# Mutating a nanobody against UPF0102 protein COS81_04430

The target was the bacterial UPF0102 protein COS81_04430: MQEDIMNRKVLGALGEEKAKHYFQKKGYTVVSQNYQLHHGEIDLIVRAKKQLIFVEVKTRVSGQFGLPEESITYKKAKSLMRSVKYYLSRGNFEGFSWQIDLVAINLDEQGKAERFEHFENIIGA

The starting nanobody, numbered sequentially along its chain: QVQLVESGGGLVQAGGSLRLSCAASGSNLIDRPMGWYRQAPGKQRELVAAILPSGRPMYADSVKGRFTLSRDNAKNTVYLQMNSLKPEDTAVYYCNVLFRGLYWGQGTQVTVSS

Computed backbone of the complex, before any changes:
């Protein structure tokens, strides 16, 4: 059980690093990674000017069944929105636009992204 | 193709320290996640420490605070510094690329006596 947890944590961290680099190449600054709350977690928060993007990152290894984006449940989406609104209430974000995005990644056997998709605004504001 | 060779094991008393090395030959491993696994007699091989391409280390709870993983990209080598060793750390230690590993090497035996 702990071995499965450790493997899943490392896989998630790899995906988050790739998503981080993707947004950095697009000109965003990483504001936070793995922002922890009582009721949930935000995988990645990035910013450009007065725009914030809250990013959920889903990663699968080649040969695993199912697409990464298929693991977003209604319950997870509600929990994520709650976490985002809490984050926004704790800072001075007057005049900011914000959205919640999904990055879905399939890694090959060498840890390189064989599929990388960015789904914008996956949860309605 | 990449070959991995583990070294640095040995016999040490509880509370002691050892430093394991994982030398790679062949292609550069800089953009691949690497990990140290261990296997005690009668147990499954378990991942105890991992280092991401960014240099970020991650540890299993059983070794956190006692083991330190580092990477020397110039030497294509990964190290595992093991401090405050316990008899429960006795195992054959292996390194590999995570998830879709190479062939396992012979490993290096670590034996911690009480």
């Amino acid at each position: 059980m702990q071995e499965d947890i450790m493997n899943r944590k490392v896989l998630g961290a790899l995906g988050e690093e790739k998503a981080k680099h993707y947004f950095q190449k697009k000109g965003y600054t990483v504001v936070s990674q793995n922002y922890q709350l009582h009721h949930g977690e935000i995988d990645l928060i990035v910013r450009a000017k007065k725009q914030l993007i809250f990013v959920e990152v889903k990663t699968r290894v080649s040969g695993q069944f199912g697409l990464p984006e298929e693991s977003i449940t209604y319950k997870k989406a509600k929990s994520l929105m709650r976490s985002v609104k809490y984050y926004l209430s704790r800072g001075n974000f007057e005049g900011f636009s914000w959205q919640i995005d999904l990055v879905a990644i399939n890694l090959d056997e060498q840890g390189k992204a064989e599929r990388f998709e960015h789904f914008e605004n996956i949860i309605g504001a | 193709q990449v070959q991995l060779v583990e070294s640095g094991g040995g016999l040490v008393q509880a509370g002691g320290s050892l430093r394991l090395s994982c030398a790679a030959s062949g292609s550069n491993l800089i953009d691949r996640p690497m990990g140290w696994y261990r296997q005690a007699p009668g147990k499954q091989r378990e991942l105890v420490a991992a280092i991401l391409p960014s240099g970020r280390p991650m540890y299993a709870d059983s070794v956190k605070g006692r083991f330190t993983l580092s990477r020397d990209n110039a030497k294509n080598t990964v190290y595992l510094q093991m401090n405050s060793l316990k008899p429960e750390d006795t195992a054959v230690y292996y390194c590999n690329v995570l998830f879709r590993g190479l062939y396992w090497g012979q490993g290096t035996q670590v034996t911690v006596s009480s």

All structures and outcomes here were computed, and none was measured experimentally.

1. The first variant was P33->M/Y59->K. In the binder, P33 of CDR1 grazed target L14, and Y59 of CDR2 grazed target M6. Predicted affinity decreased sharply, and the nanobody could no longer be placed reliably. Such light contacts explain little, though a long methionine may have crowded the target helix.

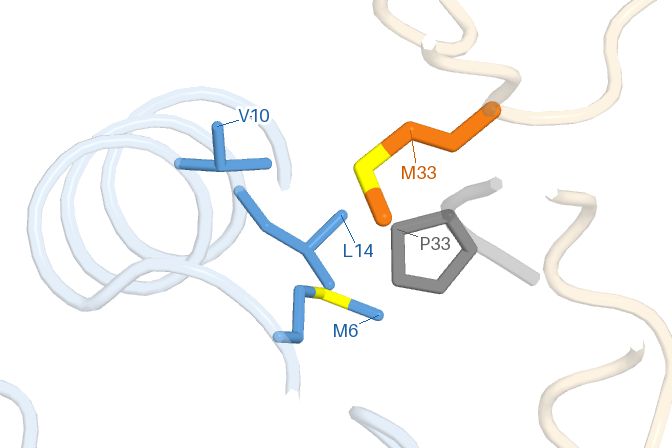
P33->M near target M6, V10 and L14, with the old side chain gray, the new one orange and target residues blue. Here and below, any dashes link polar atoms that lie close in one sampled model; only those that persist from model to model count as bonds in the text.

2. F99->N/R100->Y changed CDR3, where F99 lay against target L11 and L14 and R100 formed a salt bridge with target E109. Predicted affinity was essentially unchanged, and the starting design remained the baseline. N99 met target E109 and Q110, while Y100 packed against target V61 and E109 and made a backbone hydrogen bond with the latter. These contacts, with new framework packing on target M6 and V10, may have offset the losses.

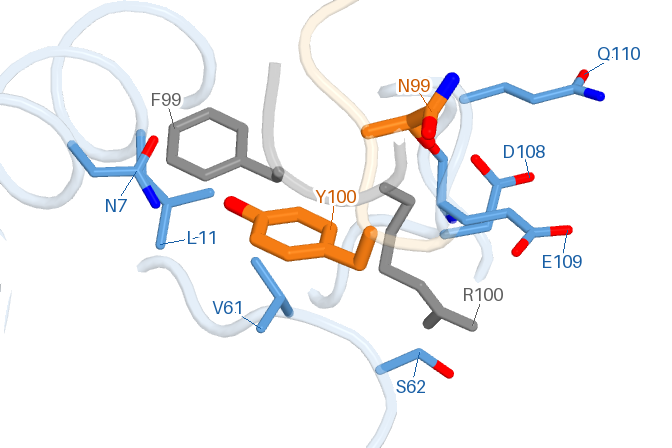
F99->N/R100->Y with target residues including L11, V61, E109 and Q110.

3. I30->S/L102->T replaced hydrophobic residues in CDR1 and CDR3, neither in steady contact with the target. The modelled interface improved greatly, and this became the baseline. T102 only brushed target E109 and Q110, but binder L47 gained packing on target V10, binder A60 on target M6, and binder S54 added a backbone hydrogen bond to target E17. The R100 salt bridge disappeared. The smaller polar residues perhaps let the nanobody seat better, though neither can be credited alone.

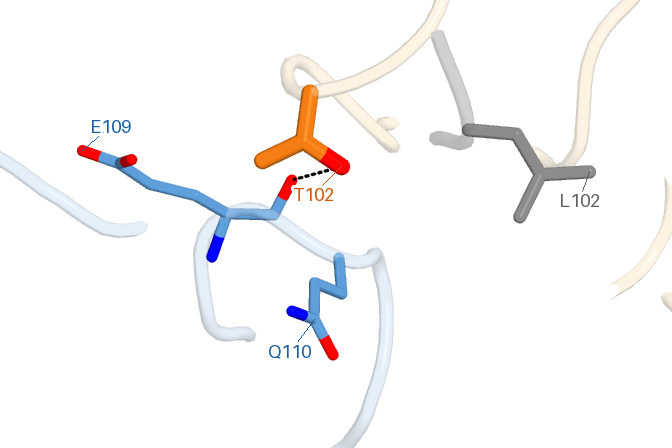
L102->T beside target E109 and Q110, with the old binder laid onto the new pose.

4. F99->W/R100->Y came next. In the baseline, F99 touched target V10, L11 and V61, and R100 touched target Q110. The variant was a poorer predicted binder. W99 hydrogen-bonded to target N7 and packed on V10, L11, L14 and E109, while Y100 paired with the target backbone at E109. However, the recently gained contacts of binder L47 and S54 were lost, suggesting that fitting these rings disturbed the seating elsewhere.

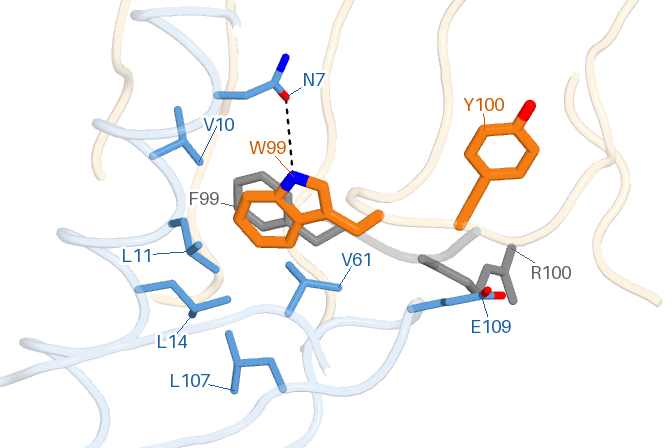
F99->W/R100->Y among target N7, V10, L11, L14 and E109.

5. F99->W/T102->I altered the phenylalanine on target V10, L11 and V61 and the threonine skimming target E109 and Q110. The modelled interface deteriorated severely. The pose shifted, leaving W99 barely reaching target E109 and Q110 and putting I102 on target D4, I5 and M6. Binder E46, L47 and A60 lost their packing on target E3 and M6. Restoring a hydrophobic residue at 102 may have encouraged this poorer arrangement.

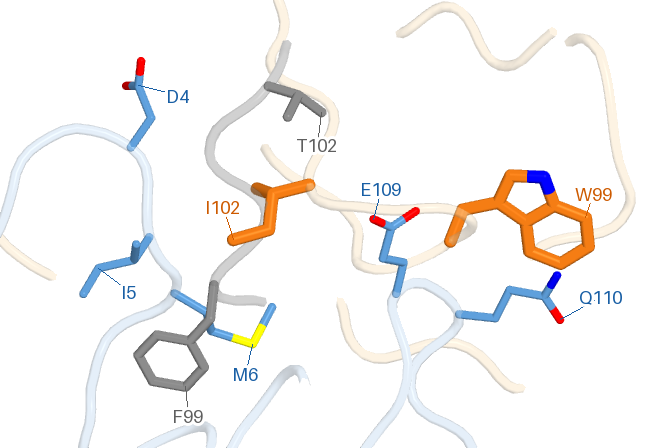
F99->W/T102->I with target D4, I5, M6, E109 and Q110, the old binder laid onto the new pose.

6. In CDR2, A50->I/S54->F enlarged an alanine resting on target V10 and a serine hydrogen-bonded to target E17. A large decrease in predicted affinity followed, with no dependable pose. Phenylalanine cannot offer the glutamate a hydroxyl, and isoleucine may not fit where alanine did, so either could have been responsible.

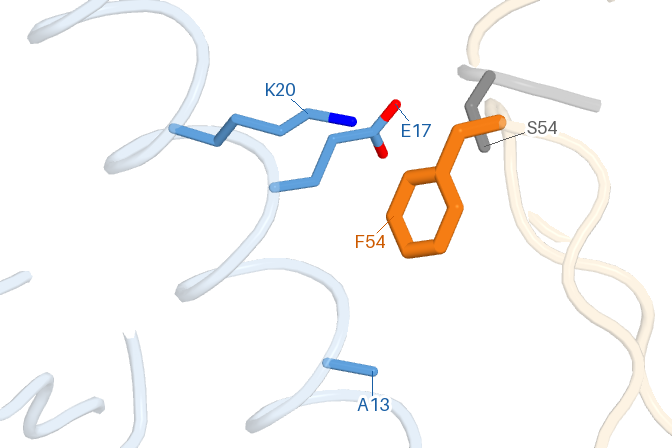
S54->F near target A13, E17 and K20.

7. R100->S/G101->R moved the CDR3 arginine along by one position. R100 had leaned on target Q110, and G101 had made a backbone hydrogen bond with target E109. Predicted affinity increased, and both mutations were carried forward. S100 kept the Q110 contact and hydrogen-bonded to the E109 backbone, while R101 preserved the backbone pairing and added packing on E109. Binder R32 also reached the backbone of target Q110, although it came close to the like-charged target K112. The pair probably fitted this polar loop more closely.

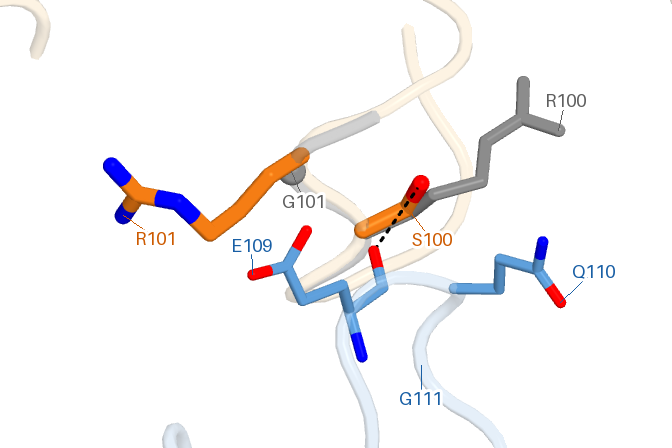
R100->S/G101->R alongside target E109, Q110 and G111.

8. A50->F/M58->W put aromatic rings into CDR2, where A50 contacted target V10 and M58 spanned target K9, V10 and A13. This was a much poorer predicted binder, and its placement was uncertain. Both original side chains already met the helix, so there was probably no room for large, rigid replacements.

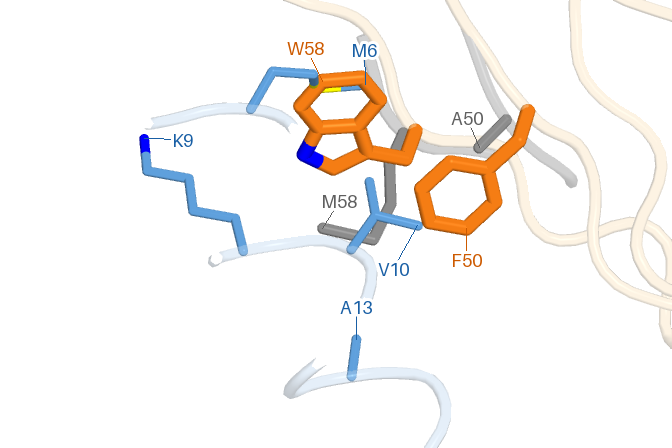
A50->F/M58->W laid onto the earlier pose, near target M6, K9, V10 and A13.

9. R32->Y/F99->Q removed the arginine contacting target Q110 and K112 and the phenylalanine now nestled among target V10, L11, L14, V61 and L107. Predicted affinity fell steeply, and no convincing complex emerged. A polar glutamine would suit that hydrophobic patch poorly, but asparagine had been tolerated in the different setting of variant 2, and the tyrosine may share the blame.

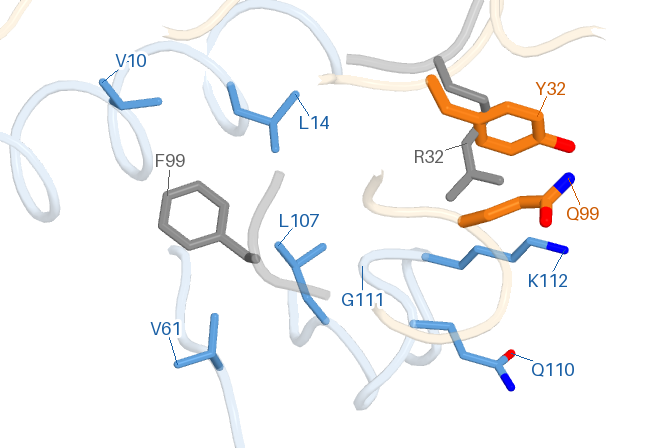
R32->Y/F99->Q laid onto the earlier pose, with target V10, L14, V61, L107, Q110 and K112.

10. Y59->F/V97->A trimmed two peripheral binder residues, Y59 lightly touching target M6 and V97 lightly touching target Q110. The modelled interface was about as good as before, and the baseline was kept. F59 and A97 made the same glancing contacts, suggesting that neither the hydroxyl nor the valine's extra bulk contributed much.

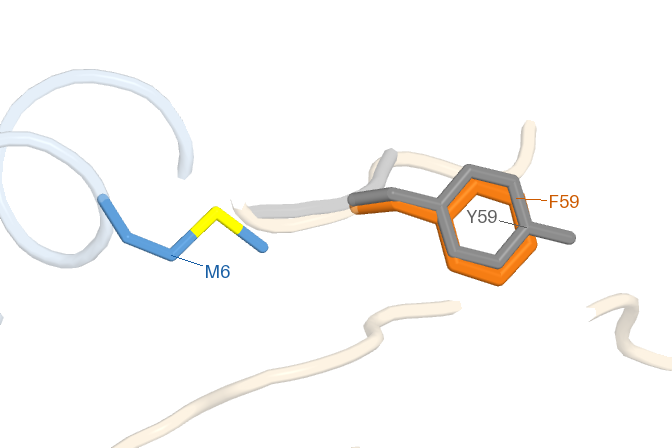
Y59->F next to target M6.

11. M58->H/S100->Y replaced the methionine lying across target K9, V10 and A13 and the serine that engaged target E109 and Q110. The result was a marked deterioration of the modelled interface. H58 reached only V10, Y100 kept Q110 but lost the hydrogen bond to the E109 backbone, and binder F99 came away from target L107. Poorer coverage of the helix and a looser hold on the loop may both have mattered.

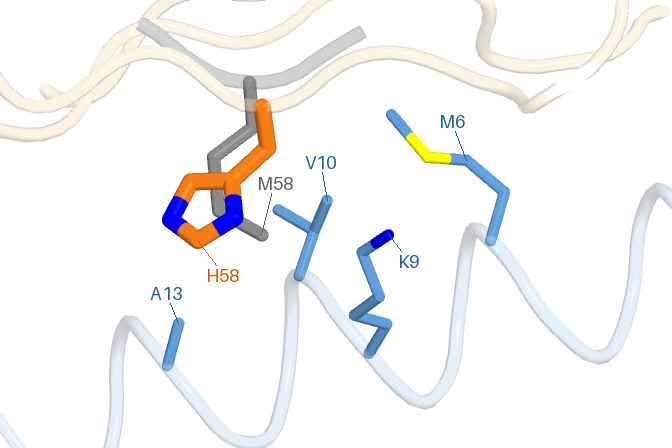
M58->H with target M6, K9, V10 and A13.

12. R32->P/R56->K exchanged two binder arginines: R32, hydrogen-bonded to target Q110 and close to target K112, and R56, at the fringe of target A13 and E17. Predicted affinity held about level, so the baseline stood. P32 made no lasting contact, and K56 just reached E17. Either the R32 contacts were worth little, or relief from the nearby positive charge balanced their loss.

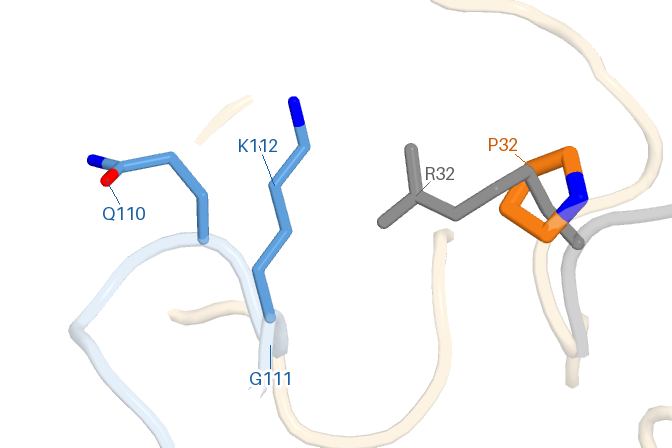
R32->P near target Q110, G111 and K112.

13. With L52->Y/V97->T, the mutations fell on a CDR2 leucine packed against target A13, L14 and E17 and the valine grazing target Q110. The variant was a far poorer predicted binder and had no well-defined pose. Since position 97 had tolerated alanine, crowding of the helix by tyrosine seems the likelier cause.

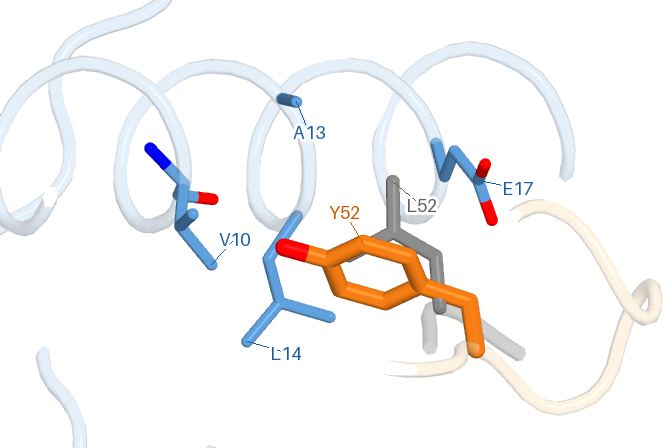
L52->Y laid onto the earlier pose, beside target V10, A13, L14 and E17.

14. R32->K/F99->A shortened the arginine beside target Q110 and K112 and removed the ring from the target's hydrophobic patch. Predicted affinity decreased. K32 scarcely touched Q110, and A99 made only faint contact with target L11, V61, D108 and E109. Binder V97 gained packing on Q110, but S100 lost it, and binder R101 lost its backbone bond to E109. The ring probably both filled the patch and positioned the neighboring CDR3 residues.

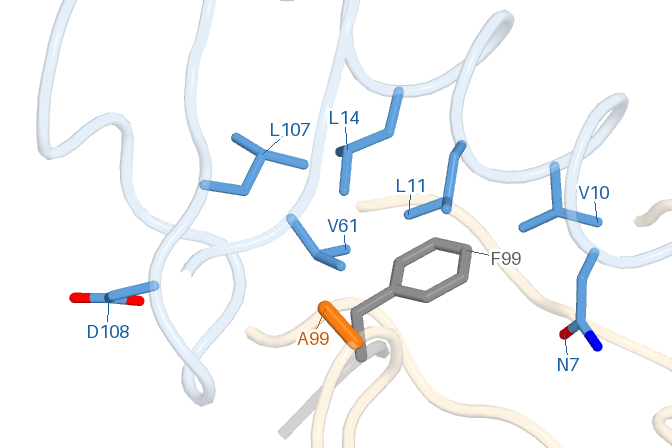
F99->A amid target V10, L11, L14, V61, L107 and D108.

15. R56->I/F99->W changed the arginine at the edge of target A13 and E17 and the phenylalanine on target V10, L11, L14, V61 and L107. The modelled interface deteriorated. I56 brushed E17 and W99 touched the same residues as phenylalanine had, but binder L98 lost target V10. As in the other tryptophan variants, contacts elsewhere suffered, suggesting that the ring was too large.

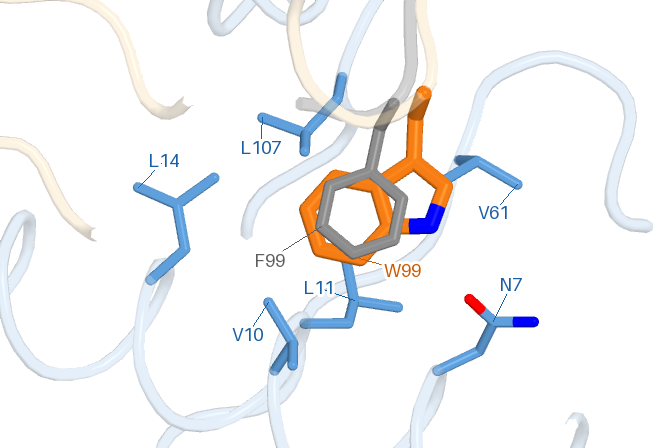
F99->W amid target N7, V10, L11, L14, V61 and L107.

16. R32->N/P33->G altered adjacent CDR1 residues, R32 contacting target Q110 and K112 and P33 now resting on target L14. This was a better predicted binder and became the baseline. Neither new residue touched the target steadily, while binder F99 gained packing on target N7. The contacts hardly explain the gain. Removing the charge had not sufficed in variant 12, so a more flexible CDR1 may have helped, though the mutations were not separated.

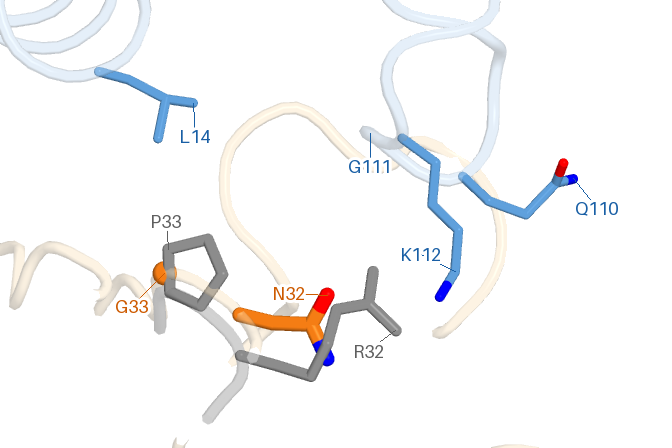
R32->N/P33->G with target L14, Q110, G111 and K112.

17. L52->R/T102->Y replaced the leucine on target A13, L14 and E17 and the threonine now packed on target E109. Predicted affinity dropped heavily, and no reliable pose was found. Although arginine might have paired with E17, both larger replacements at 52 accompanied a lost pose, suggesting limited space. The bulky tyrosine at 102 could also have contributed.

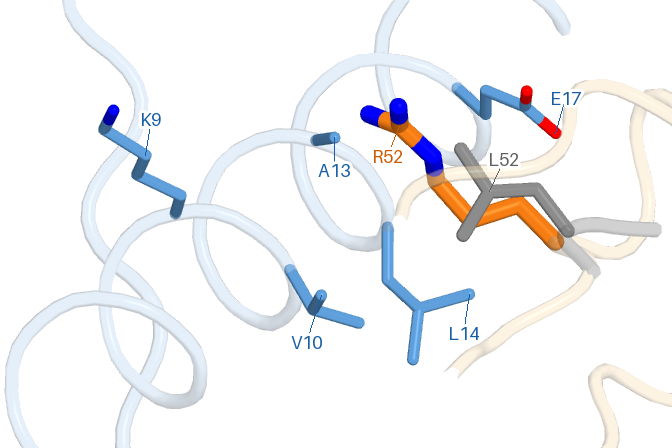
L52->R laid onto the earlier pose, near target K9, V10, A13, L14 and E17.

The best design was variant 16, a far better predicted binder than the start, carrying I30->S/R32->N/P33->G/R100->S/G101->R/L102->T.

Its sequence: QVQLVESGGGLVQAGGSLRLSCAASGSNLSDNGMGWYRQAPGKQRELVAAILPSGRPMYADSVKGRFTLSRDNAKNTVYLQMNSLKPEDTAVYYCNVLFSRTYWGQGTQVTVSS

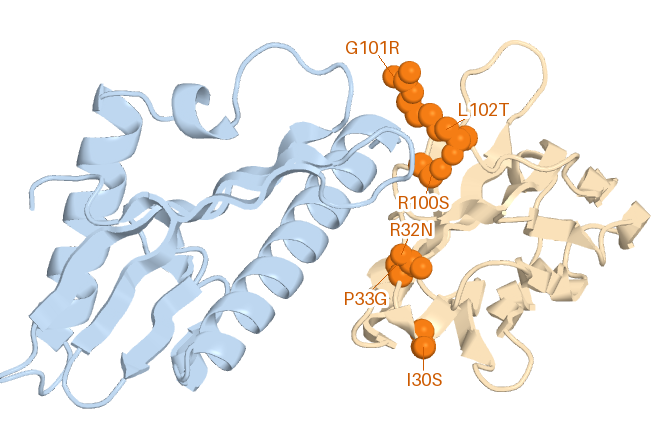
The whole final complex, with the target pale blue, the binder pale orange and side chains that differ from the start as orange spheres.

Along the target helix, the predictions favored compact, mostly hydrophobic binder side chains: A50 and L98 on target V10, L52 and P53 around target L14, and M58 across target K9, V10 and A13. Binder S54 supplied hydrogen bonds to target E17, while framework E46, L47 and A60 covered target E3, M6 and V10. Phenylalanine at binder position 99 best suited the patch formed by target V10, L11, L14, V61 and L107. Variants with tryptophan, glutamine or alanine there fared worse, and the one with asparagine only broke even.

At the target's E109 and Q110, the predictions favored a polar CDR3 segment, with small S100 and T102 flanking R101, which in the final model made both a backbone hydrogen bond and a salt bridge with E109. Binder Y103 added packing on Q110. In CDR1, they favored small or polar residues at 30, 32 and 33, even without direct contacts. Bearing in mind that all mutations came in pairs, they argued against added bulk at 50, 52 and 58, losing the hydroxyl at 54, and large hydrophobic side chains at 102.